The target was the hydrogenase expression protein HypA from a Saprospirales bacterium.

Target sequence: MTAREFIQNLPSRVAPEAISGKNASFSFDLSGDDGGQFAVMVKDDKVEVVEGKPANADCEVRGNATDFMKVIRGELNPMMALFTGKIKVSNQKALMEYAKVFGLSK

Starting nanobody, numbered sequentially along the chain: QVQLQESGGGLVQAGGSLRLSCAASGTTFIFDYMGWYRQAPGKERELVAGITSGGSTIYADSVKSRFTISRDNAKNTVYLQMNSLKPEDTAVYYCAAAWDSEPYYIYWGQGTQVTVSS

All structures and binding effects were computed with a model, not measured.

The first mutant changed the nanobody's aspartate 100 to proline, in CDR3. Per the model, binding fell sharply, and no reliable complex emerged. Asp100 had hydrogen-bonded to target Asn77. Proline cannot supply that side-chain bond and may also have constrained the loop, so the starting design remained the parent sequence.

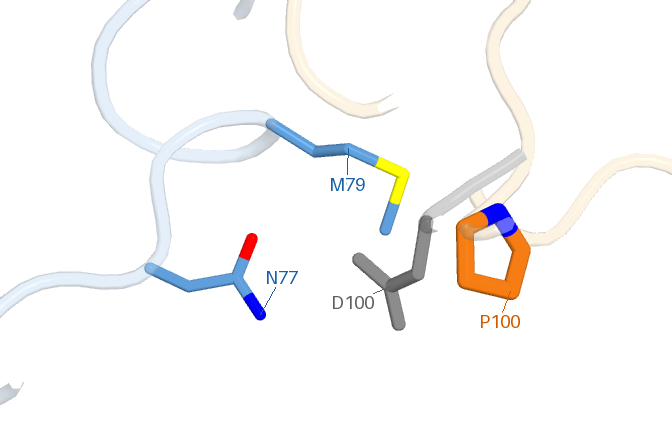
Aspartate 100 to proline near target Asn77 and Met79, with the old side chain gray, the new one orange and target residues blue. Dashes in these pictures mark polar contacts in a single prediction; the description keeps to bonds found in a majority of the models.

With proline 103 to threonine, also in CDR3, the predicted interaction gained strength. Pro103 had rested on target Ser105, whereas threonine lay against Met96. Binder Tyr104 gained target Met79 and Met96, and binder Ala98 reached Phe83. The framework lost its packing on Phe83 and a salt bridge to target Lys88. Removing the rigid proline may have let the loop settle more favorably. This mutant became the parent sequence.

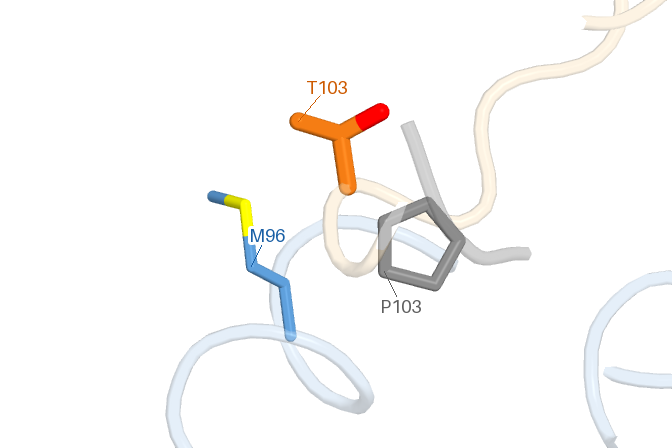
Proline 103 to threonine beside target Met96, with the old binder superimposed on the new pose.

In silico, affinity improved when the neighboring tyrosine 104 was changed to tryptophan. Both rings touched target Leu82 and Leu95, but tryptophan exchanged Met79, Gln92 and Met96 for Pro78, Ile87, Val89 and Leu104, and hydrogen-bonded to the Leu104 backbone. The larger ring probably filled this hydrophobic pocket better. Binder Tyr105 and Ile106 also regained contacts along the target's Gln92 to Met96 stretch. The replacement was carried forward.

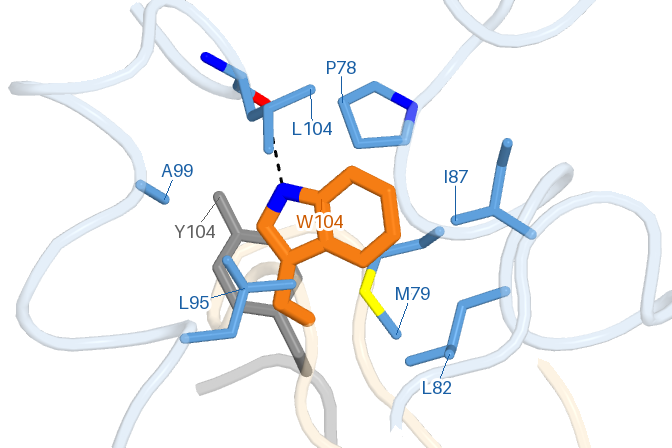
Tyrosine 104 to tryptophan among target Pro78, Leu82, Ile87, Leu95 and Leu104.

Changing isoleucine 106 to glycine in CDR3 greatly destabilized the modelled complex, leaving no dependable pose. Ile106 had covered target Leu82 and Phe83 while its backbone hydrogen-bonded to Gln92. Glycine removed the nonpolar side chain and probably loosened that backbone as well. Isoleucine was retained.

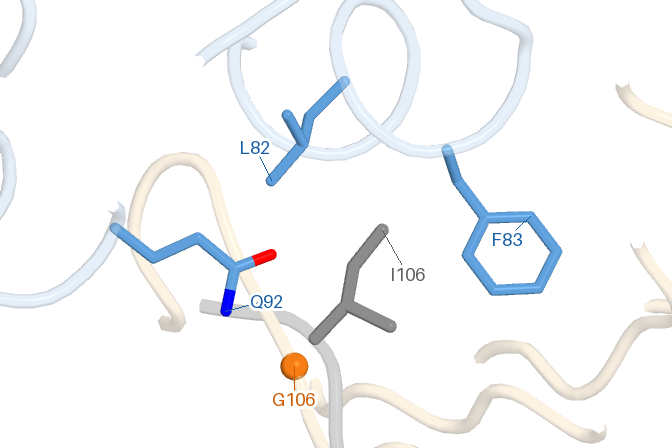
Isoleucine 106 to glycine near target Leu82, Phe83 and Gln92, with the mutant superimposed on the earlier pose.

Modelled binding dropped steeply after isoleucine 58 to glutamate, in CDR2. Glutamate kept the contact with target Thr84 and added a salt bridge to Lys86. However, binder Trp104 shifted toward target Met79 and Ala99, losing Ile87, Val89 and its hydrogen bond to Leu104. The new ion pair apparently could not offset a poorer fit in the pocket, and the parent sequence stood.

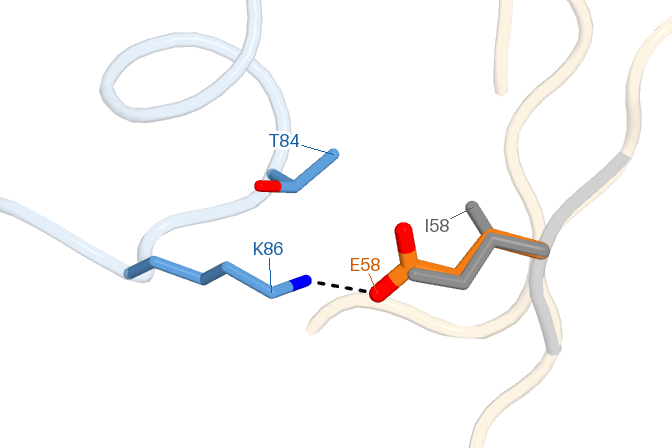
Isoleucine 58 to glutamate beside target Thr84 and Lys86, with the old binder superimposed on the new pose.

A double mutant, methionine 34 to isoleucine in CDR1 and glutamate 102 to valine in CDR3, strengthened the predicted interaction. Residue 34 only grazed target Phe83 before and after. Glu102 had packed against target Met96, whereas valine merely brushed Met79 and Met96, and binder Ala96 drew back from Phe83. These contacts did not explain the gain, and neither replacement could be credited alone. Both entered the parent sequence.

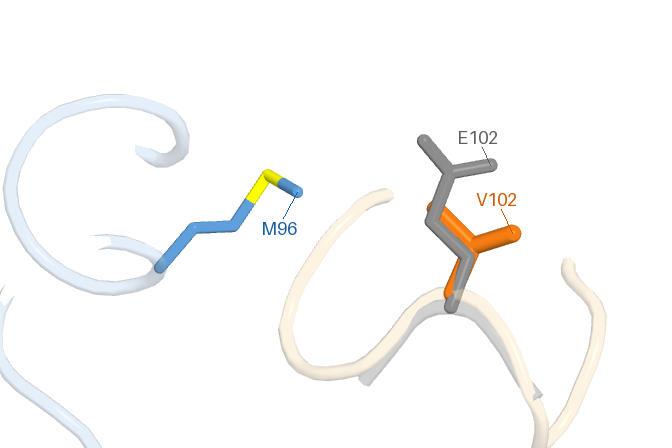
Glutamate 102 to valine beside target Met96.

Computed affinity declined markedly for isoleucine 58 to valine combined with aspartate 100 to leucine. The shorter valine lost a faint contact with target Thr84. Leucine traded the hydrogen bond to target Asn77 for packing on Met79, and binder Tyr105 lost target Lys93. As with proline at position 100, the missing hydrogen bond was a plausible cause, although the two replacements were not separated. Neither was kept.

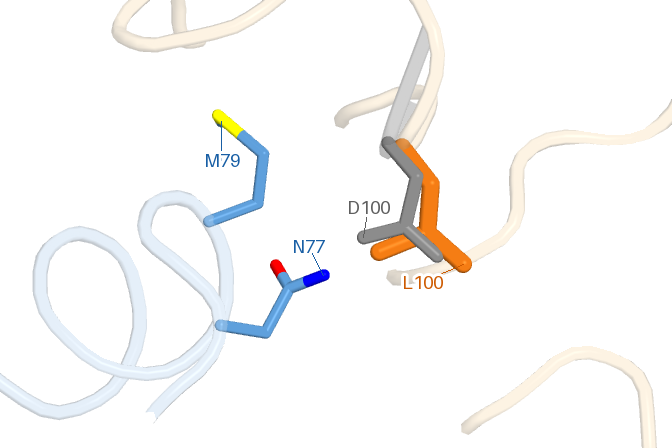
Aspartate 100 to leucine near target Asn77 and Met79.

Reverting tryptophan 104 to tyrosine was predicted to destabilize the complex severely. No trustworthy pose remained, which supported the inference that the larger ring better suited the pocket around target Leu82 and Leu95. Tyrosine had given a defined complex in earlier designs, so the size of the loss may have depended on the replacements at 34 and 102. Tryptophan stayed.

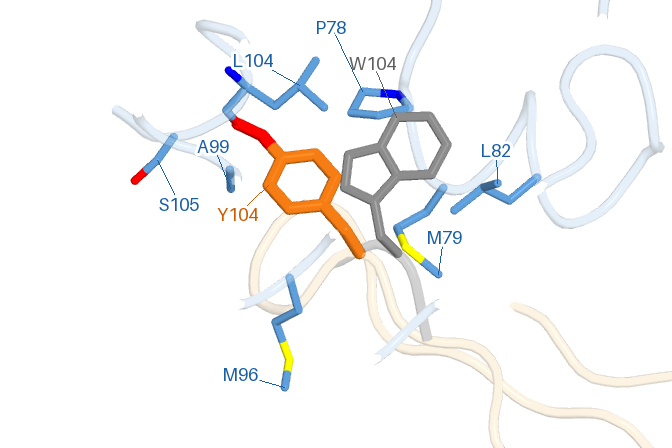
Tryptophan 104 to tyrosine among target Pro78, Met79, Leu82, Met96 and Leu104.

Per the model, binding moved far downward with aspartate 100 to alanine and tyrosine 105 to leucine, both in CDR3, and the binder could not be placed with confidence. Alanine removed the side chain that bonded to target Asn77, while leucine replaced a ring that had spanned target Gln92, Lys93 and Met96. Either loss could have been responsible, and both replacements were discarded.

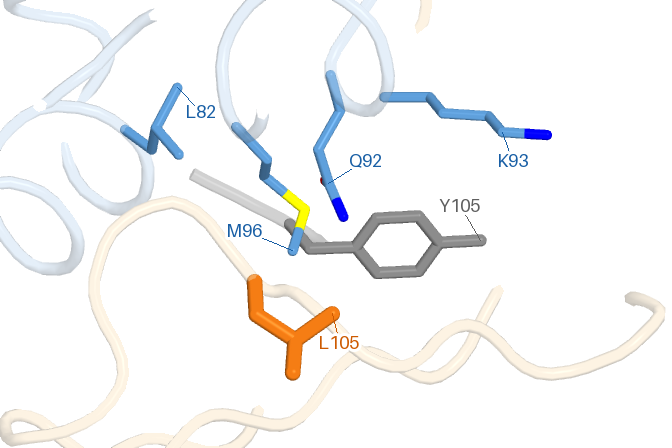
Tyrosine 105 to leucine near target Leu82, Gln92, Lys93 and Met96.

Changing tyrosine 33 to asparagine in CDR1 weakened the predicted interaction greatly and gave no reliable pose. Tyr33 had lain across target Met79, Met80 and Phe83. Methionine and phenylalanine pack well against aromatic rings, and a short, polar amide was probably a poor substitute. The parent sequence was unchanged.

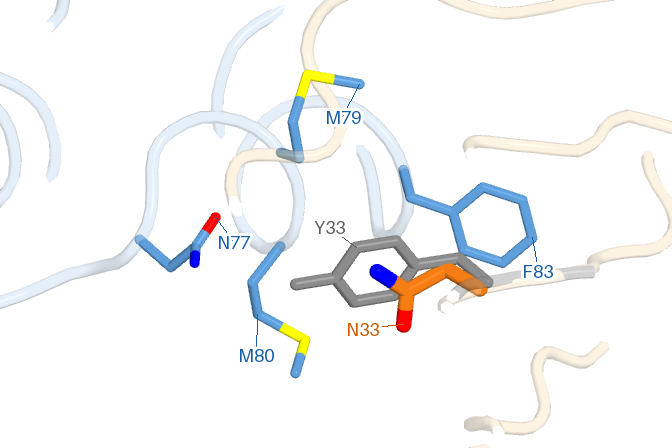
Tyrosine 33 to asparagine near target Asn77, Met79, Met80 and Phe83, with the mutant superimposed on the earlier pose.

In silico, affinity fell far below that of the parent sequence when tryptophan 104 to phenylalanine accompanied tyrosine 105 to leucine. No convincing complex formed. Phenylalanine is smaller than tryptophan and has no side-chain donor for the target's Leu104 backbone, while leucine offers less surface to target Gln92, Lys93 and Met96. Their separate effects were unknown, and the pair was dropped.

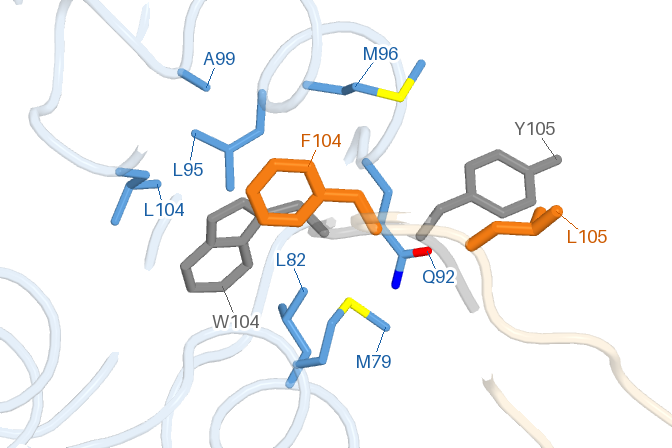
Tryptophan 104 to phenylalanine and tyrosine 105 to leucine near target Leu82, Gln92, Leu95, Met96 and Leu104.

On its own, tyrosine 105 to lysine strongly destabilized the computed complex, again without a credible pose. A flexible, charged chain probably could not reproduce the ring's flat packing on target Gln92, Lys93 and Met96, and Lys93 may also have repelled it. Tyrosine was retained.

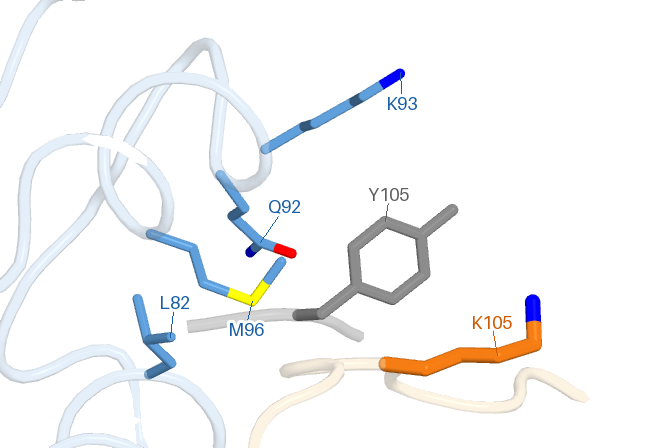
Tyrosine 105 to lysine near target Leu82, Gln92, Lys93 and Met96.

Modelled binding went down sharply after isoleucine 34 to tryptophan together with tryptophan 104 to tyrosine, and no pose could be trusted. Ile34 had scarcely touched target Phe83, whereas Trp104 had occupied the pocket. Because tyrosine at 104 had produced a similar loss alone, the mutant showed only that added bulk at 34 did not rescue it. It was set aside.

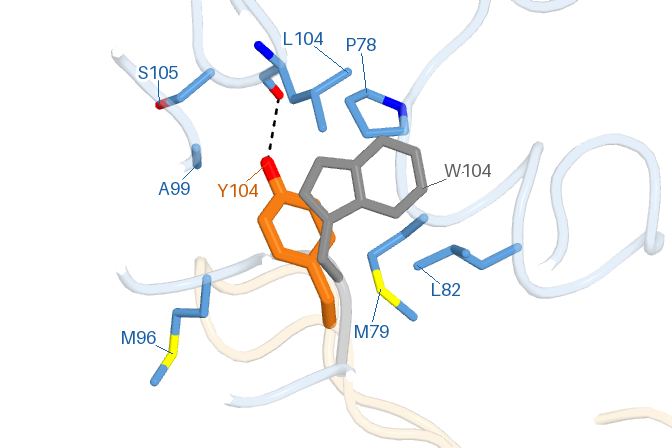
Tryptophan 104 to tyrosine beside target Pro78, Leu82, Met96, Ala99 and Leu104.

With alanine 96 to valine and threonine 103 to lysine, both in CDR3, the predicted interaction kept roughly the strength of the parent sequence. Valine turned a glancing contact with target Phe83 into firmer packing. Lysine gave up threonine's packing on target Ser105 and only skimmed it and Pro78, Met79 and Met96, while binder Trp104 gained target Val71. The replacements may have been individually neutral or may have offset each other. They were not adopted.

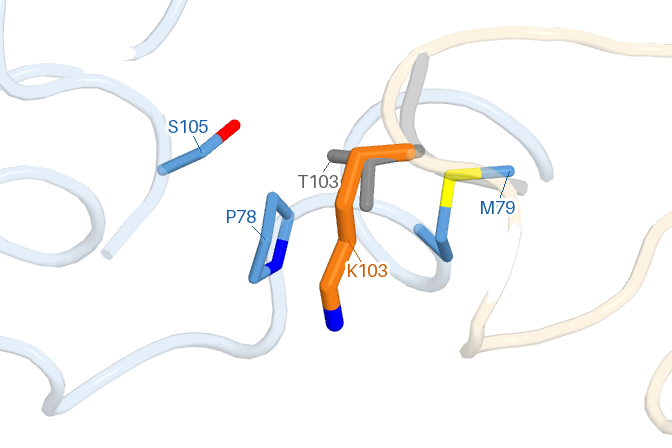
Threonine 103 to lysine near target Pro78, Met79 and Ser105.

Computed affinity declined steeply for alanine 96 to tryptophan. The new ring packed on target Phe83, as did binder Ile58, and binder Trp108 gained a hydrogen bond to target Gln92. However, binder Ile106 lost Phe83, and framework Tyr37 lost its hydrogen bond to that residue's backbone. A site that had accommodated valine was apparently crowded by tryptophan, so alanine remained.

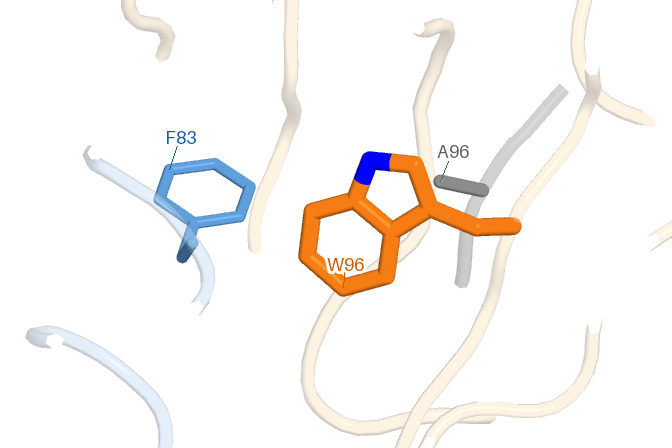
Alanine 96 to tryptophan beside target Phe83.

Isoleucine 58 to leucine with tyrosine 105 to glutamine left the modelled complex much less stable. Leucine packed more closely on target Thr84, but glutamine kept only Met96 of the three target residues that tyrosine had covered. This agreed with a need for the ring at 105, although a cost from leucine could not be excluded. The parent sequence was kept.

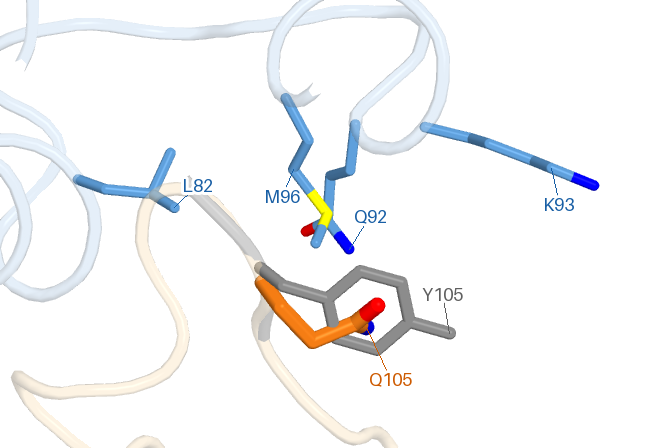
Tyrosine 105 to glutamine near target Leu82, Gln92, Lys93 and Met96.

Per the model, binding decreased after valine 102 to alanine. Valine had lightly touched target Met79 and Met96, whereas alanine packed on Met79. Binder Thr103 gained target Met96, and Trp104 gained Val71. The contacts offered no clear reason for the decline, though branched valine may have supported the loop's shape. Valine was retained.

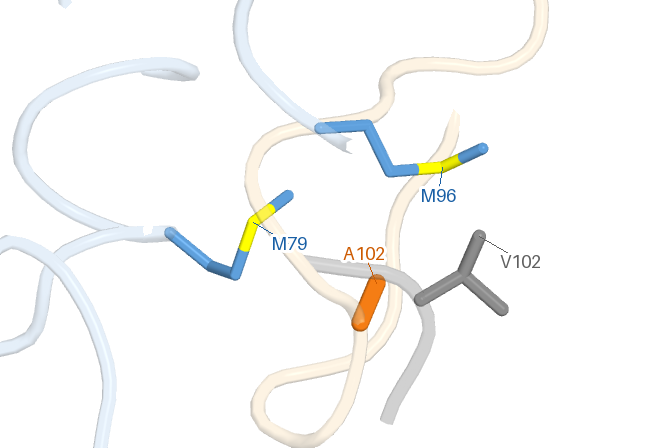
Valine 102 to alanine near target Met79 and Met96.

The best design therefore carried four replacements: methionine 34 to isoleucine, glutamate 102 to valine, proline 103 to threonine and tyrosine 104 to tryptophan. It was predicted to bind far better than the starting nanobody, through a confidently modelled interface.

Final sequence: QVQLQESGGGLVQAGGSLRLSCAASGTTFIFDYIGWYRQAPGKERELVAGITSGGSTIYADSVKSRFTISRDNAKNTVYLQMNSLKPEDTAVYYCAAAWDSVTWYIYWGQGTQVTVSS

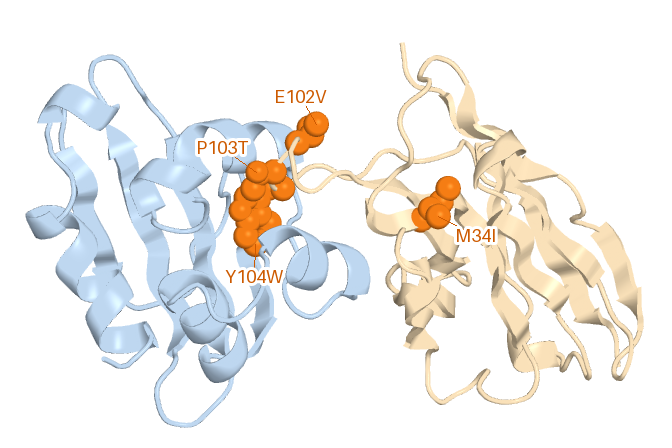
The final complex, with the target pale blue, the binder pale orange and the side chains that differ from the start shown as orange spheres.

The predictions favored a binder that covered HypA's largely helical, nonpolar patch with large side chains. Trp104 filled the pocket of target Pro78, Leu82, Ile87, Val89, Leu95 and Leu104 and bonded to the Leu104 backbone. Aromatic Tyr33 lay over target Met79, Met80 and Phe83, aromatic Tyr105 over Gln92, Lys93 and Met96, and aliphatic Ile106 over Leu82 and Phe83. Polar support came from binder Asp100 to target Asn77, Tyr37 to the Phe83 backbone, the Ile106 backbone to Gln92, and Glu44 to Arg62. Within CDR3, the model preferred valine to alanine at 102 and threonine to proline at 103.

The predictions argued against shrinking the side chains at 33, 104 or 106, giving up the ring at 105 or the aspartate at 100, and placing a bulky residue at 96. No mutant that altered Ile58 was favored. New contacts were poor bargains in the model when they came at the expense of Trp104's fit or the existing hold on target Phe83.